The target is an SRPBCC family protein from Marmoricola endophyticus.

Target sequence: MTFAAPPEEVFDYLADPRNRPAWQTSLRAVKMLDEDGPRVGQRWRDLTWAGVRPHMRITQLQRPTLWAETGSWFGVSADLTLRFEPEGAGTAVSVEMDVRGTGPWRWPAGLADRLADGAVAGDLRRAADLLGGSSAR

Starting binder sequence: SEEEREERQREERRDVEELREELREELRDDPEELREMERFFERALADEEMREELYYFARFMIRELENN

Backbone model:
Amino acid sequence: MTFAAPPEEVFDYLADPRNRPAWQTSLRAVKMLDEDGPRVGQRWRDLTWAGVRPHMRITQLQRPTLWAETGSWFGVSADLTLRFEPEGAGTAVSVEMDVRGTGPWRWPAGLADRLADGAVAGDLRRAADLLGGSSAR
Amino acid sequence: SEEEREERQREERRDVEELREELREELRDDPEELREMERFFERALADEEMREELYYFARFMIRELENN
């Protein structure tokens, strides 16, 4: 996914959980559990429109090139990794998302994992529009 | 109102059934896994706390399927 802004700007926007409701359509809000950050181990709670409220945490943080986070809900966990590379005057963002489940949660998690990359790609397109003010055709 | 609550509950039950149907399709060639998955849903829906969370999860998944 290509953003029309430098890597530091793209990273700082996407890596702040407080910005997430503006570009992740599933989110109504976030509730920060740790105010000090950004840092590995910083926690917040996603508050989705559907009512699922996973616990979230930063797992890797290397500004401006790498962001990773994990979310958990019962026996389901999801890991998201964002990588940022310069591309001309802009930034190429790649995403990896894994959703896993333990025991009986493996079935709901497997379905979620199948859909995850498409959902994240759609949200990232929205973020790119917001940051660049790009004209979509 | 009681009518609005009943309608929401019907929608929640429909969402869970749609999620189960999606999983039945994925597991159609693995009857042992399918049986285990169905038992999981039966147990989860019988537990009031788990049932409520499963309704939320099903709603989330259906919204993602519709947006995909």
């Amino acid at each position: 996914m290509t953003f029309a802004a430098p890597p530091e700007e793209v990273f700082d926007y996407l890596a702040d959980p407080r910005n997430r409701p503006a570009w992740q359509t599933s989110l109504r809000a976030v509730k920060m559990l740790d105010e000090d950050g950004p840092r590995v181990g910083q926690r917040w709670r996603d508050l989705t429109w559907a009512g699922v409220r996973p616990h979230m945490r930063i797992t890797q943080l290397q500004r401006p090139t790498l962001w990773a986070e994990t979310g958990s809900w019962f026996g389901v966990s999801a890991d998201l990794t964002l990588r940022f590379e310069p591309e001309g005057a802009g930034t190429a963002v790649s995403v990896e998302m894994d959703v896993r489940g333990t025991g009986p949660w493996r079935w709901p998690a497997g379905l979620a994992d199948r859909l995850a990359d498409g959902a994240v790609a759609g949200d990232l397109r929205r973020a790119a529009d917001l940051l660049g003010g790009s004209s979509a055709r | 109102s009681e009518e609005e609550r009943e309608e929401r509950q019907r929608e929640e039950r429909r969402d869970v059934e749609e999620l189960r149907e999606e999983l039945r399709e994925e597991l159609r060639d693995d009857p042992e896994e399918l049986r285990e998955m169905e038992r999981f849903f039966e147990r989860a829906l019988a537990d009031e706390e788990m049932r409520e969370e499963l309704y939320y999860f099903a709603r989330f998944m259906i919204r993602e399927l519709e947006n995909n």

All structures and changes in binding described here are computed predictions; none has been measured.

The first mutant is Y56→N/L65→M. On the binder's third helix, Y56 lies against the target's G51 and V52, and L65 against its L115. The pair is predicted to bind far more tightly than the starting design and becomes the running best. N56 shifts toward target A50 and G51, M65 stays on L115, and binder R59 gains a hydrogen bond to the A50 backbone. A small polar side chain may suit that loop better than a bulky ring, though either swap could be responsible.

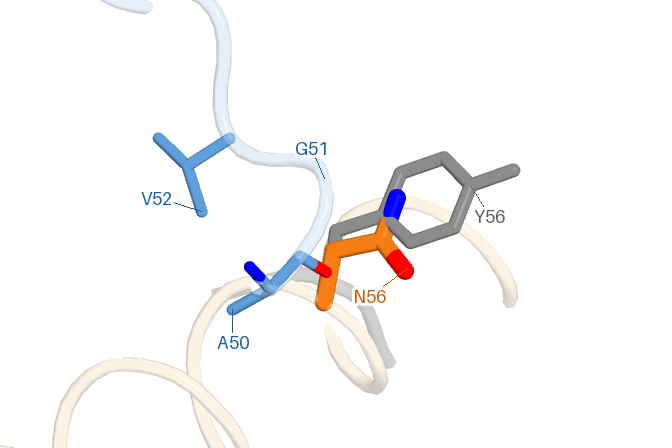
Y56→N beside target A50, G51 and V52, with the old side chain gray, the new one orange and target residues blue. Throughout, dashed lines are the polar contacts of just the one model drawn; the discussion ignores those that don't recur across predictions.

Next comes F40→S/F57→Y. F40, on the second helix, covers target P104, W105, W107 and P108, while F57 meets W73 and P108. With these swaps, predicted affinity falls steeply. Y57 reaches further, even hydrogen-bonding to the P108 backbone, but S40 loses W105 and P108. Stripping a ring from such a hydrophobic patch is the likelier culprit, although the tyrosine may contribute.

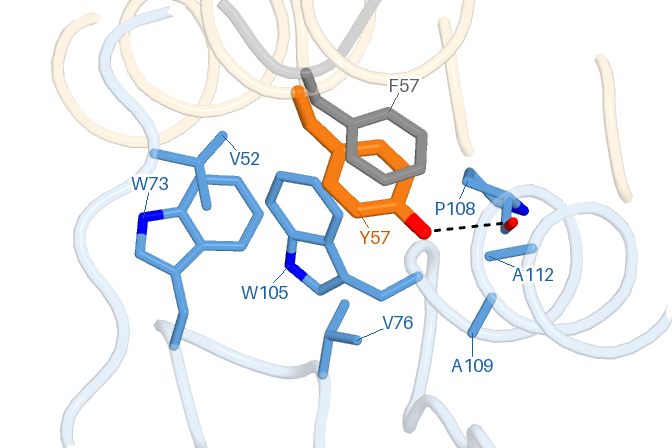
F57→Y among target W73, V76, W105 and P108.

E33→Q/F40→M changes that same phenylalanine along with E33, which forms a salt bridge with target R106. The complex is predicted to be far weaker than the running best. No reliable docking emerges, so there are no new contacts to read. Glutamine lacks the charge and methionine the flat ring, and either loss could matter.

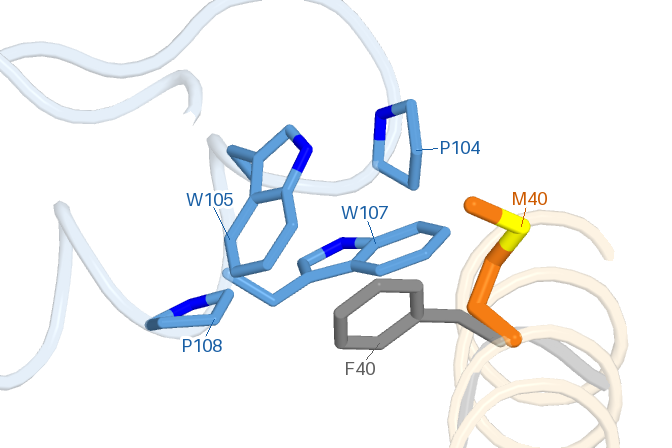
F40→M laid onto the earlier design's pose, by target P104, W105, W107 and P108.

In E53→K/N68→Q, the old glutamate hydrogen-bonds to target W73 and touches F74, and the C-terminal asparagine only grazes G118 and A119. This mutant is probably tighter than the running best, and both swaps are kept. K53 lies against W73 and W105, where a long, positively tipped chain could suit the indole rings. Q68 reaches the target's L115, hydrogen-bonding to its backbone, and rests on G118. The gain could come from either.

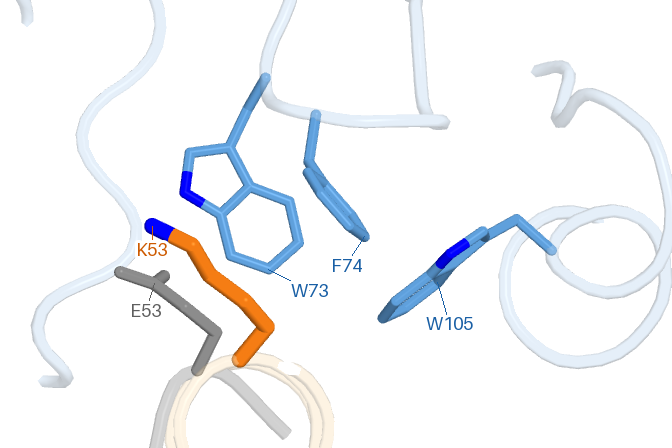
E53→K with target W73, F74 and W105.

E36→Y/K53→Y replaces that lysine and a glutamate that pairs with target R106 and leans on W107. Should the binder carry both tyrosines, its affinity is expected to drop sharply. Y36 keeps W107 without the salt bridge, Y53 touches W73, F74 and W105, and binder M61 loses target L115. The rigid rings may nudge the helices out of place; more aromatic contact is evidently no guarantee of a better fit.

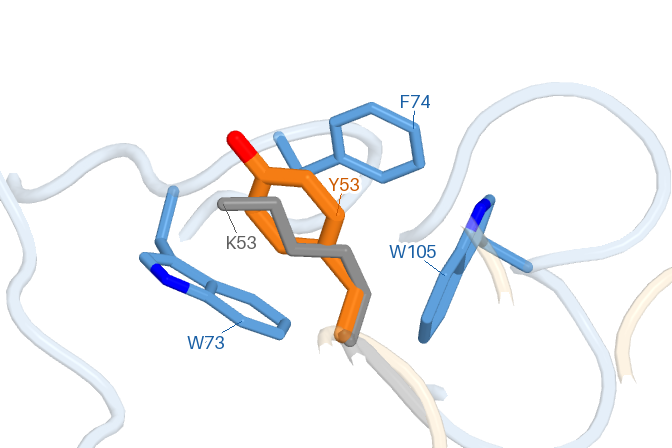
K53→Y with target W73, F74 and W105.

M50→E is a single swap on the third helix, where the methionine contacts target F74 and W105. The modelled complex binds more tightly, making this the running best. E50 merely brushes W105, and binder R59 recovers its hydrogen bond to the A50 backbone, which had lapsed with the lysine and glutamine swaps. Perhaps the helix settles better without the methionine's contacts, but the local picture doesn't explain the gain.

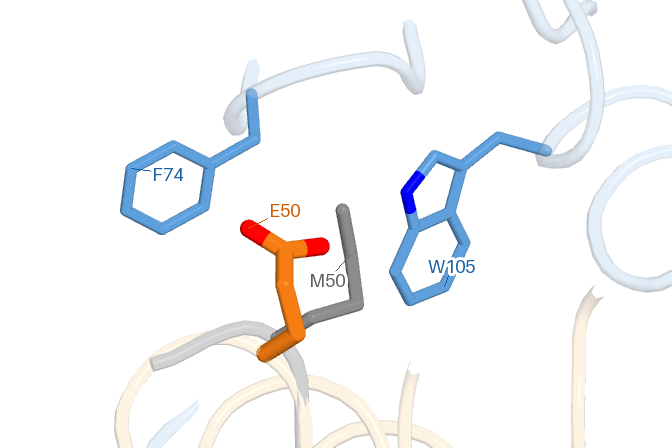
M50→E near target F74 and W105.

E2→D shortens a side chain at the binder's N-terminus that has no lasting contact with the target. It is probably indistinguishable from the running best and is not kept. D2 also stays clear of the target, and the charge is unchanged.

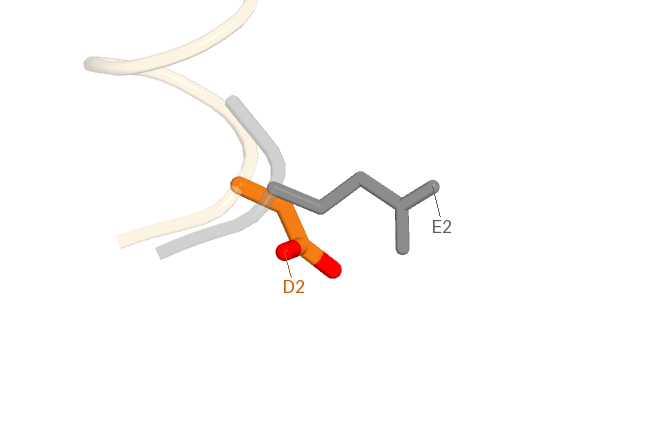
E2→D, with no target residue near enough to draw.

F40→G/K53→L/M61→S alters the binder's contacts with target P104, W105 and W107 through F40, with W73, F74 and W105 through K53, and with L111, A112 and L115 through M61. Predicted affinity falls. L53 keeps the lysine's partners, but G40 and S61 hardly reach the target, and the salt bridge from binder E33 to R106 disappears. Lost hydrophobic packing at 40 and 61 is a plausible cause.

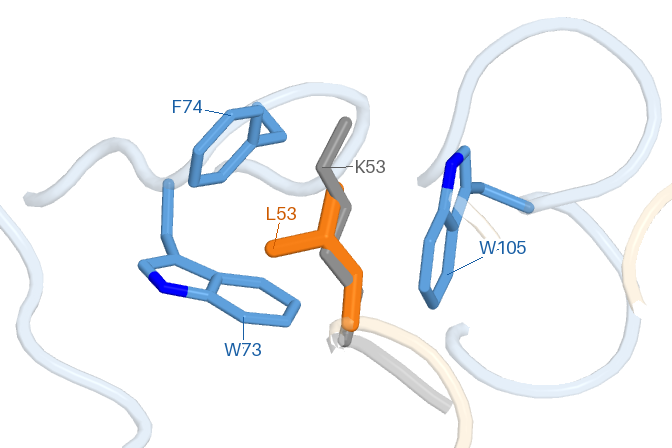
K53→L against target W73, F74 and W105.

With E36→P/E50→L, the binder gives up one glutamate that pairs with target R106 and touches W107, and another that skims W105. The complex is computed to bind about as tightly as the running best, which stands. P36 still meets W107, L50 remains peripheral, and the first helix gains contact with target L111. Neither acid seems essential, unless opposing effects cancel.

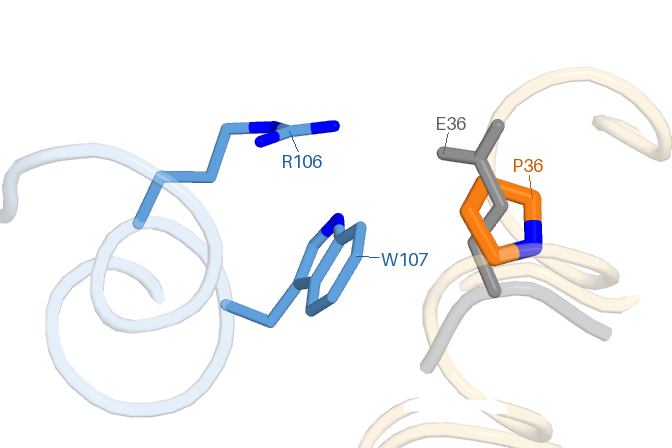
E36→P beside target R106 and W107.

E26→Y/E36→R replaces the acids in the salt bridges to target R114 and R106, respectively. This mutant is probably level with the running best and is not carried forward. Y26 lies along the target's G110 and R114, while R36 keeps W107 but puts a positive charge near R106. Binder L23 and L27 gain contacts with L111 and W107, so better packing may offset poorer electrostatics.

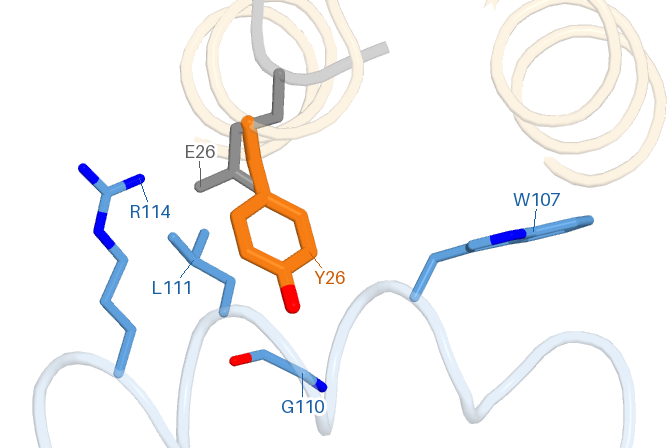
E26→Y with target W107, G110, L111 and R114.

E26→Y/E36→P/F60→M replaces the same arginine-paired glutamates, plus a phenylalanine spanning target S26, T48, A50 and V52. Affinity is predicted to rise, and all three swaps enter the running best. Y26 covers target G110, L111 and R114, P36 rests on W107, and M60 touches only V52. Binder L23, L27 and E64 gain contacts with L111, W107 and L115. A slimmer residue at 60 may let the binder sit closer to the target's helices. Still, the other two swaps previously came with different partners, so methionine can't take sole credit.

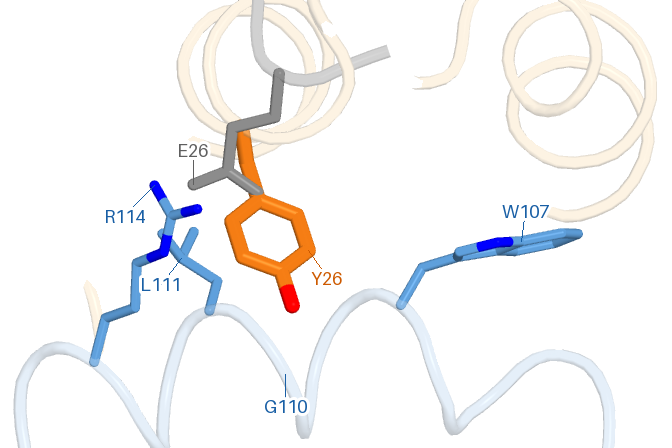
E26→Y by target W107, G110, L111 and R114.

In R20→L/N56→D, the arginine has no steady partner on the target, whereas N56 lies against A50 and G51 and now hydrogen-bonds to the G51 backbone. The modelled complex is much weaker, and its geometry is too uncertain to interpret. Aspartate cannot donate a side-chain hydrogen bond as asparagine does, which may matter here, though losing R20 could also unsettle the binder itself.

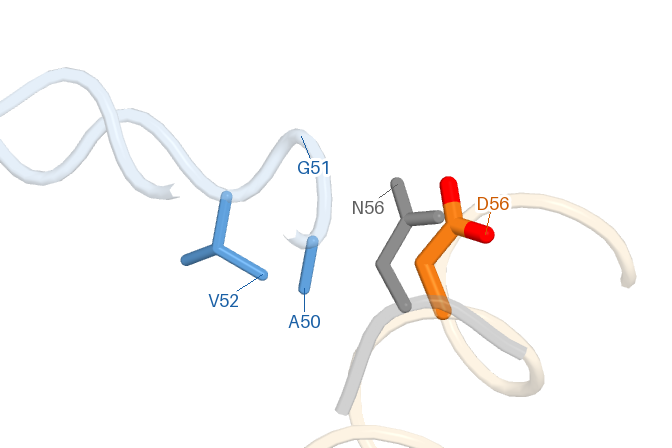
N56→D at target A50, G51 and V52.

L23→I/F40→Y/N56→Q makes chemically conservative swaps at L23, which touches target W107, P108 and L111, at F40, over P104, W105 and W107, and at N56, on the G51 loop. It is probably far looser than the running best, with no trustworthy binding mode. An earlier branch point, an added hydroxyl or a longer amide could each spoil a snug fit, and their effects can't be separated.

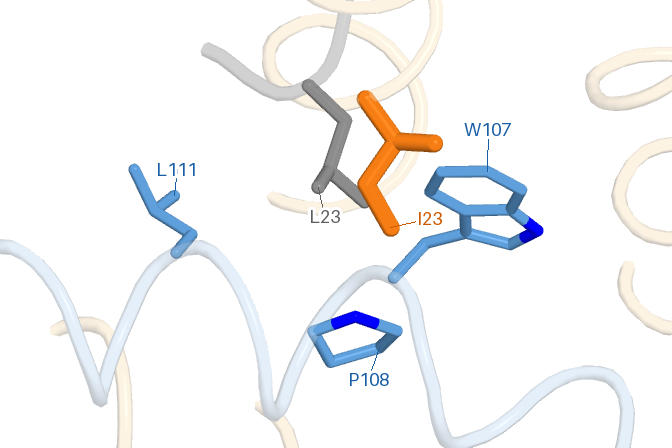
L23→I with target W107, P108 and L111.

L23→M/E64→Q changes that leucine again, together with a glutamate lying against target L115 and A119. Expected affinity drops a long way. M23 keeps the leucine's partners, but Q64 loses L115 and scarcely reaches A119, and binder M65 comes off L111. The end of the third helix seems to loosen, although these modest shifts don't fully account for so large a fall.

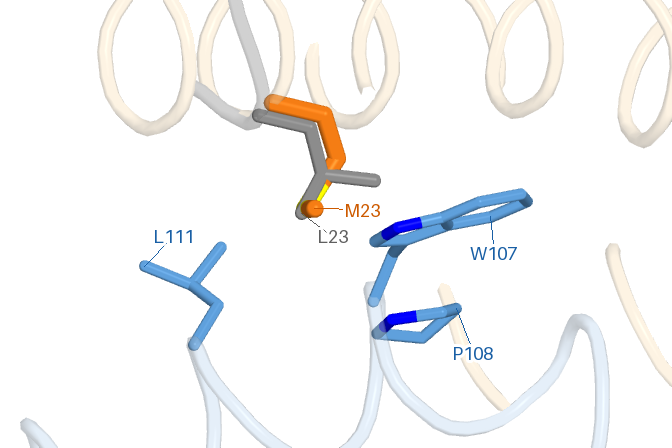
L23→M with target W107, P108 and L111.

Y26→W/E33→Y replaces the tyrosine over target G110, L111 and R114 and the glutamate that pairs with R106 and hydrogen-bonds to W107. The complex is predicted to bind far less tightly, and the binder finds no convincing placement. Tryptophan may be too large for its site, but both mutants that replace E33 fare badly, which casts suspicion on the lost acid.

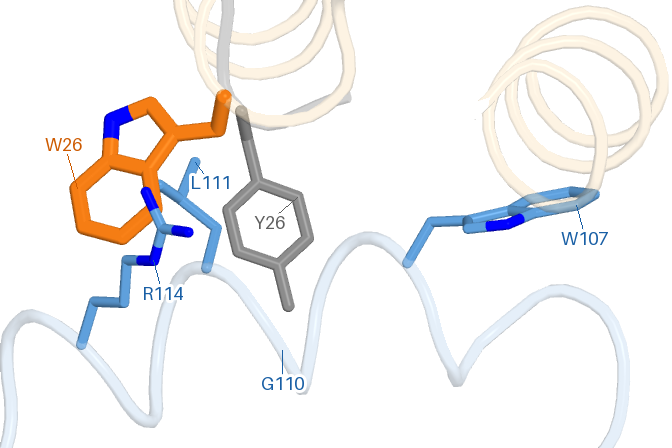
Y26→W laid onto the earlier design's pose, beside target W107, G110, L111 and R114.

M61→A trims the methionine that sits against target L111, A112 and L115. This mutant is probably looser than the running best. A61 makes only glancing contact with L115, and although binder F57 picks up A112, that apparently doesn't compensate. The swap comes alone, so it makes a good case that this hydrophobic patch needs a side chain long enough to fill it.

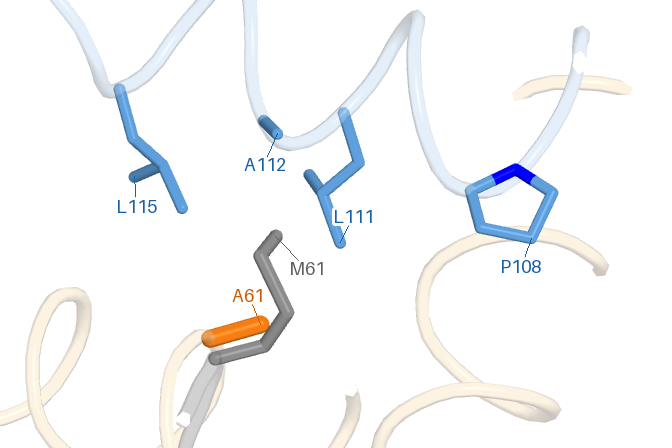
M61→A facing target P108, L111, A112 and L115.

The best design overall is the one reached with E26→Y/E36→P/F60→M, which also carries M50→E/E53→K/Y56→N/L65→M/N68→Q. It is predicted to bind far more tightly than the start, with a confidently modelled interface.

Final binder sequence: SEEEREERQREERRDVEELREELREYLRDDPEELRPMERFFERALADEEEREKLYNFARMMIREMENQ

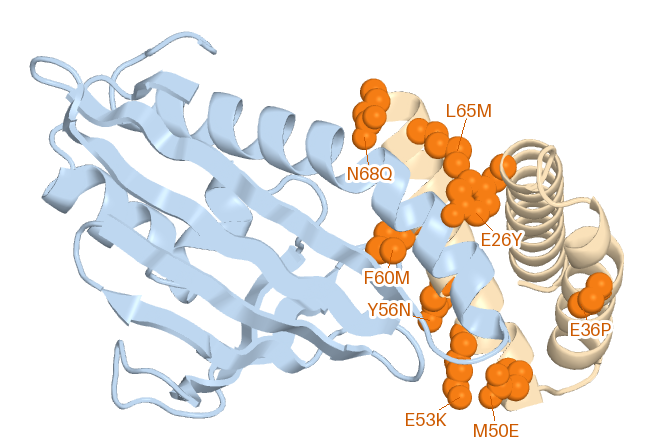
The final complex, with the target pale blue, the binder pale orange and side chains that differ from the start as orange spheres.

The predictions favor a binder that wraps the target's helical stretch from P104 to L115 in well-fitted hydrophobic side chains. Binder L23, L27, P36, M37 and F40 surround target W107, F57 spans W73, W105 and P108, and M61 and M65 cover L111 and L115. The long side chain at 61 has the most direct support. Leucine at 23 and phenylalanine at 40 also look worth keeping, since every mutant replacing them loses ground, though always alongside other swaps.

Around that core, the models favor an acid at binder position 33 for target R106, tyrosine at 26 along R114, lysine at 53 against the aromatic W73, F74 and W105, and glutamate at 64 by L115. Asparagine at 56, arginine at 59 and glutamine at 68 supply hydrogen bonds to the target's backbone. Methionine serves at 60 and glutamate at 50, where close packing seems unnecessary, and the starting salt bridges from 26 and 36 appear dispensable. The changes to avoid are shrinking 40 or 61, removing the charge at 33, and assuming that a larger ring or a near-identical side chain will fit as well.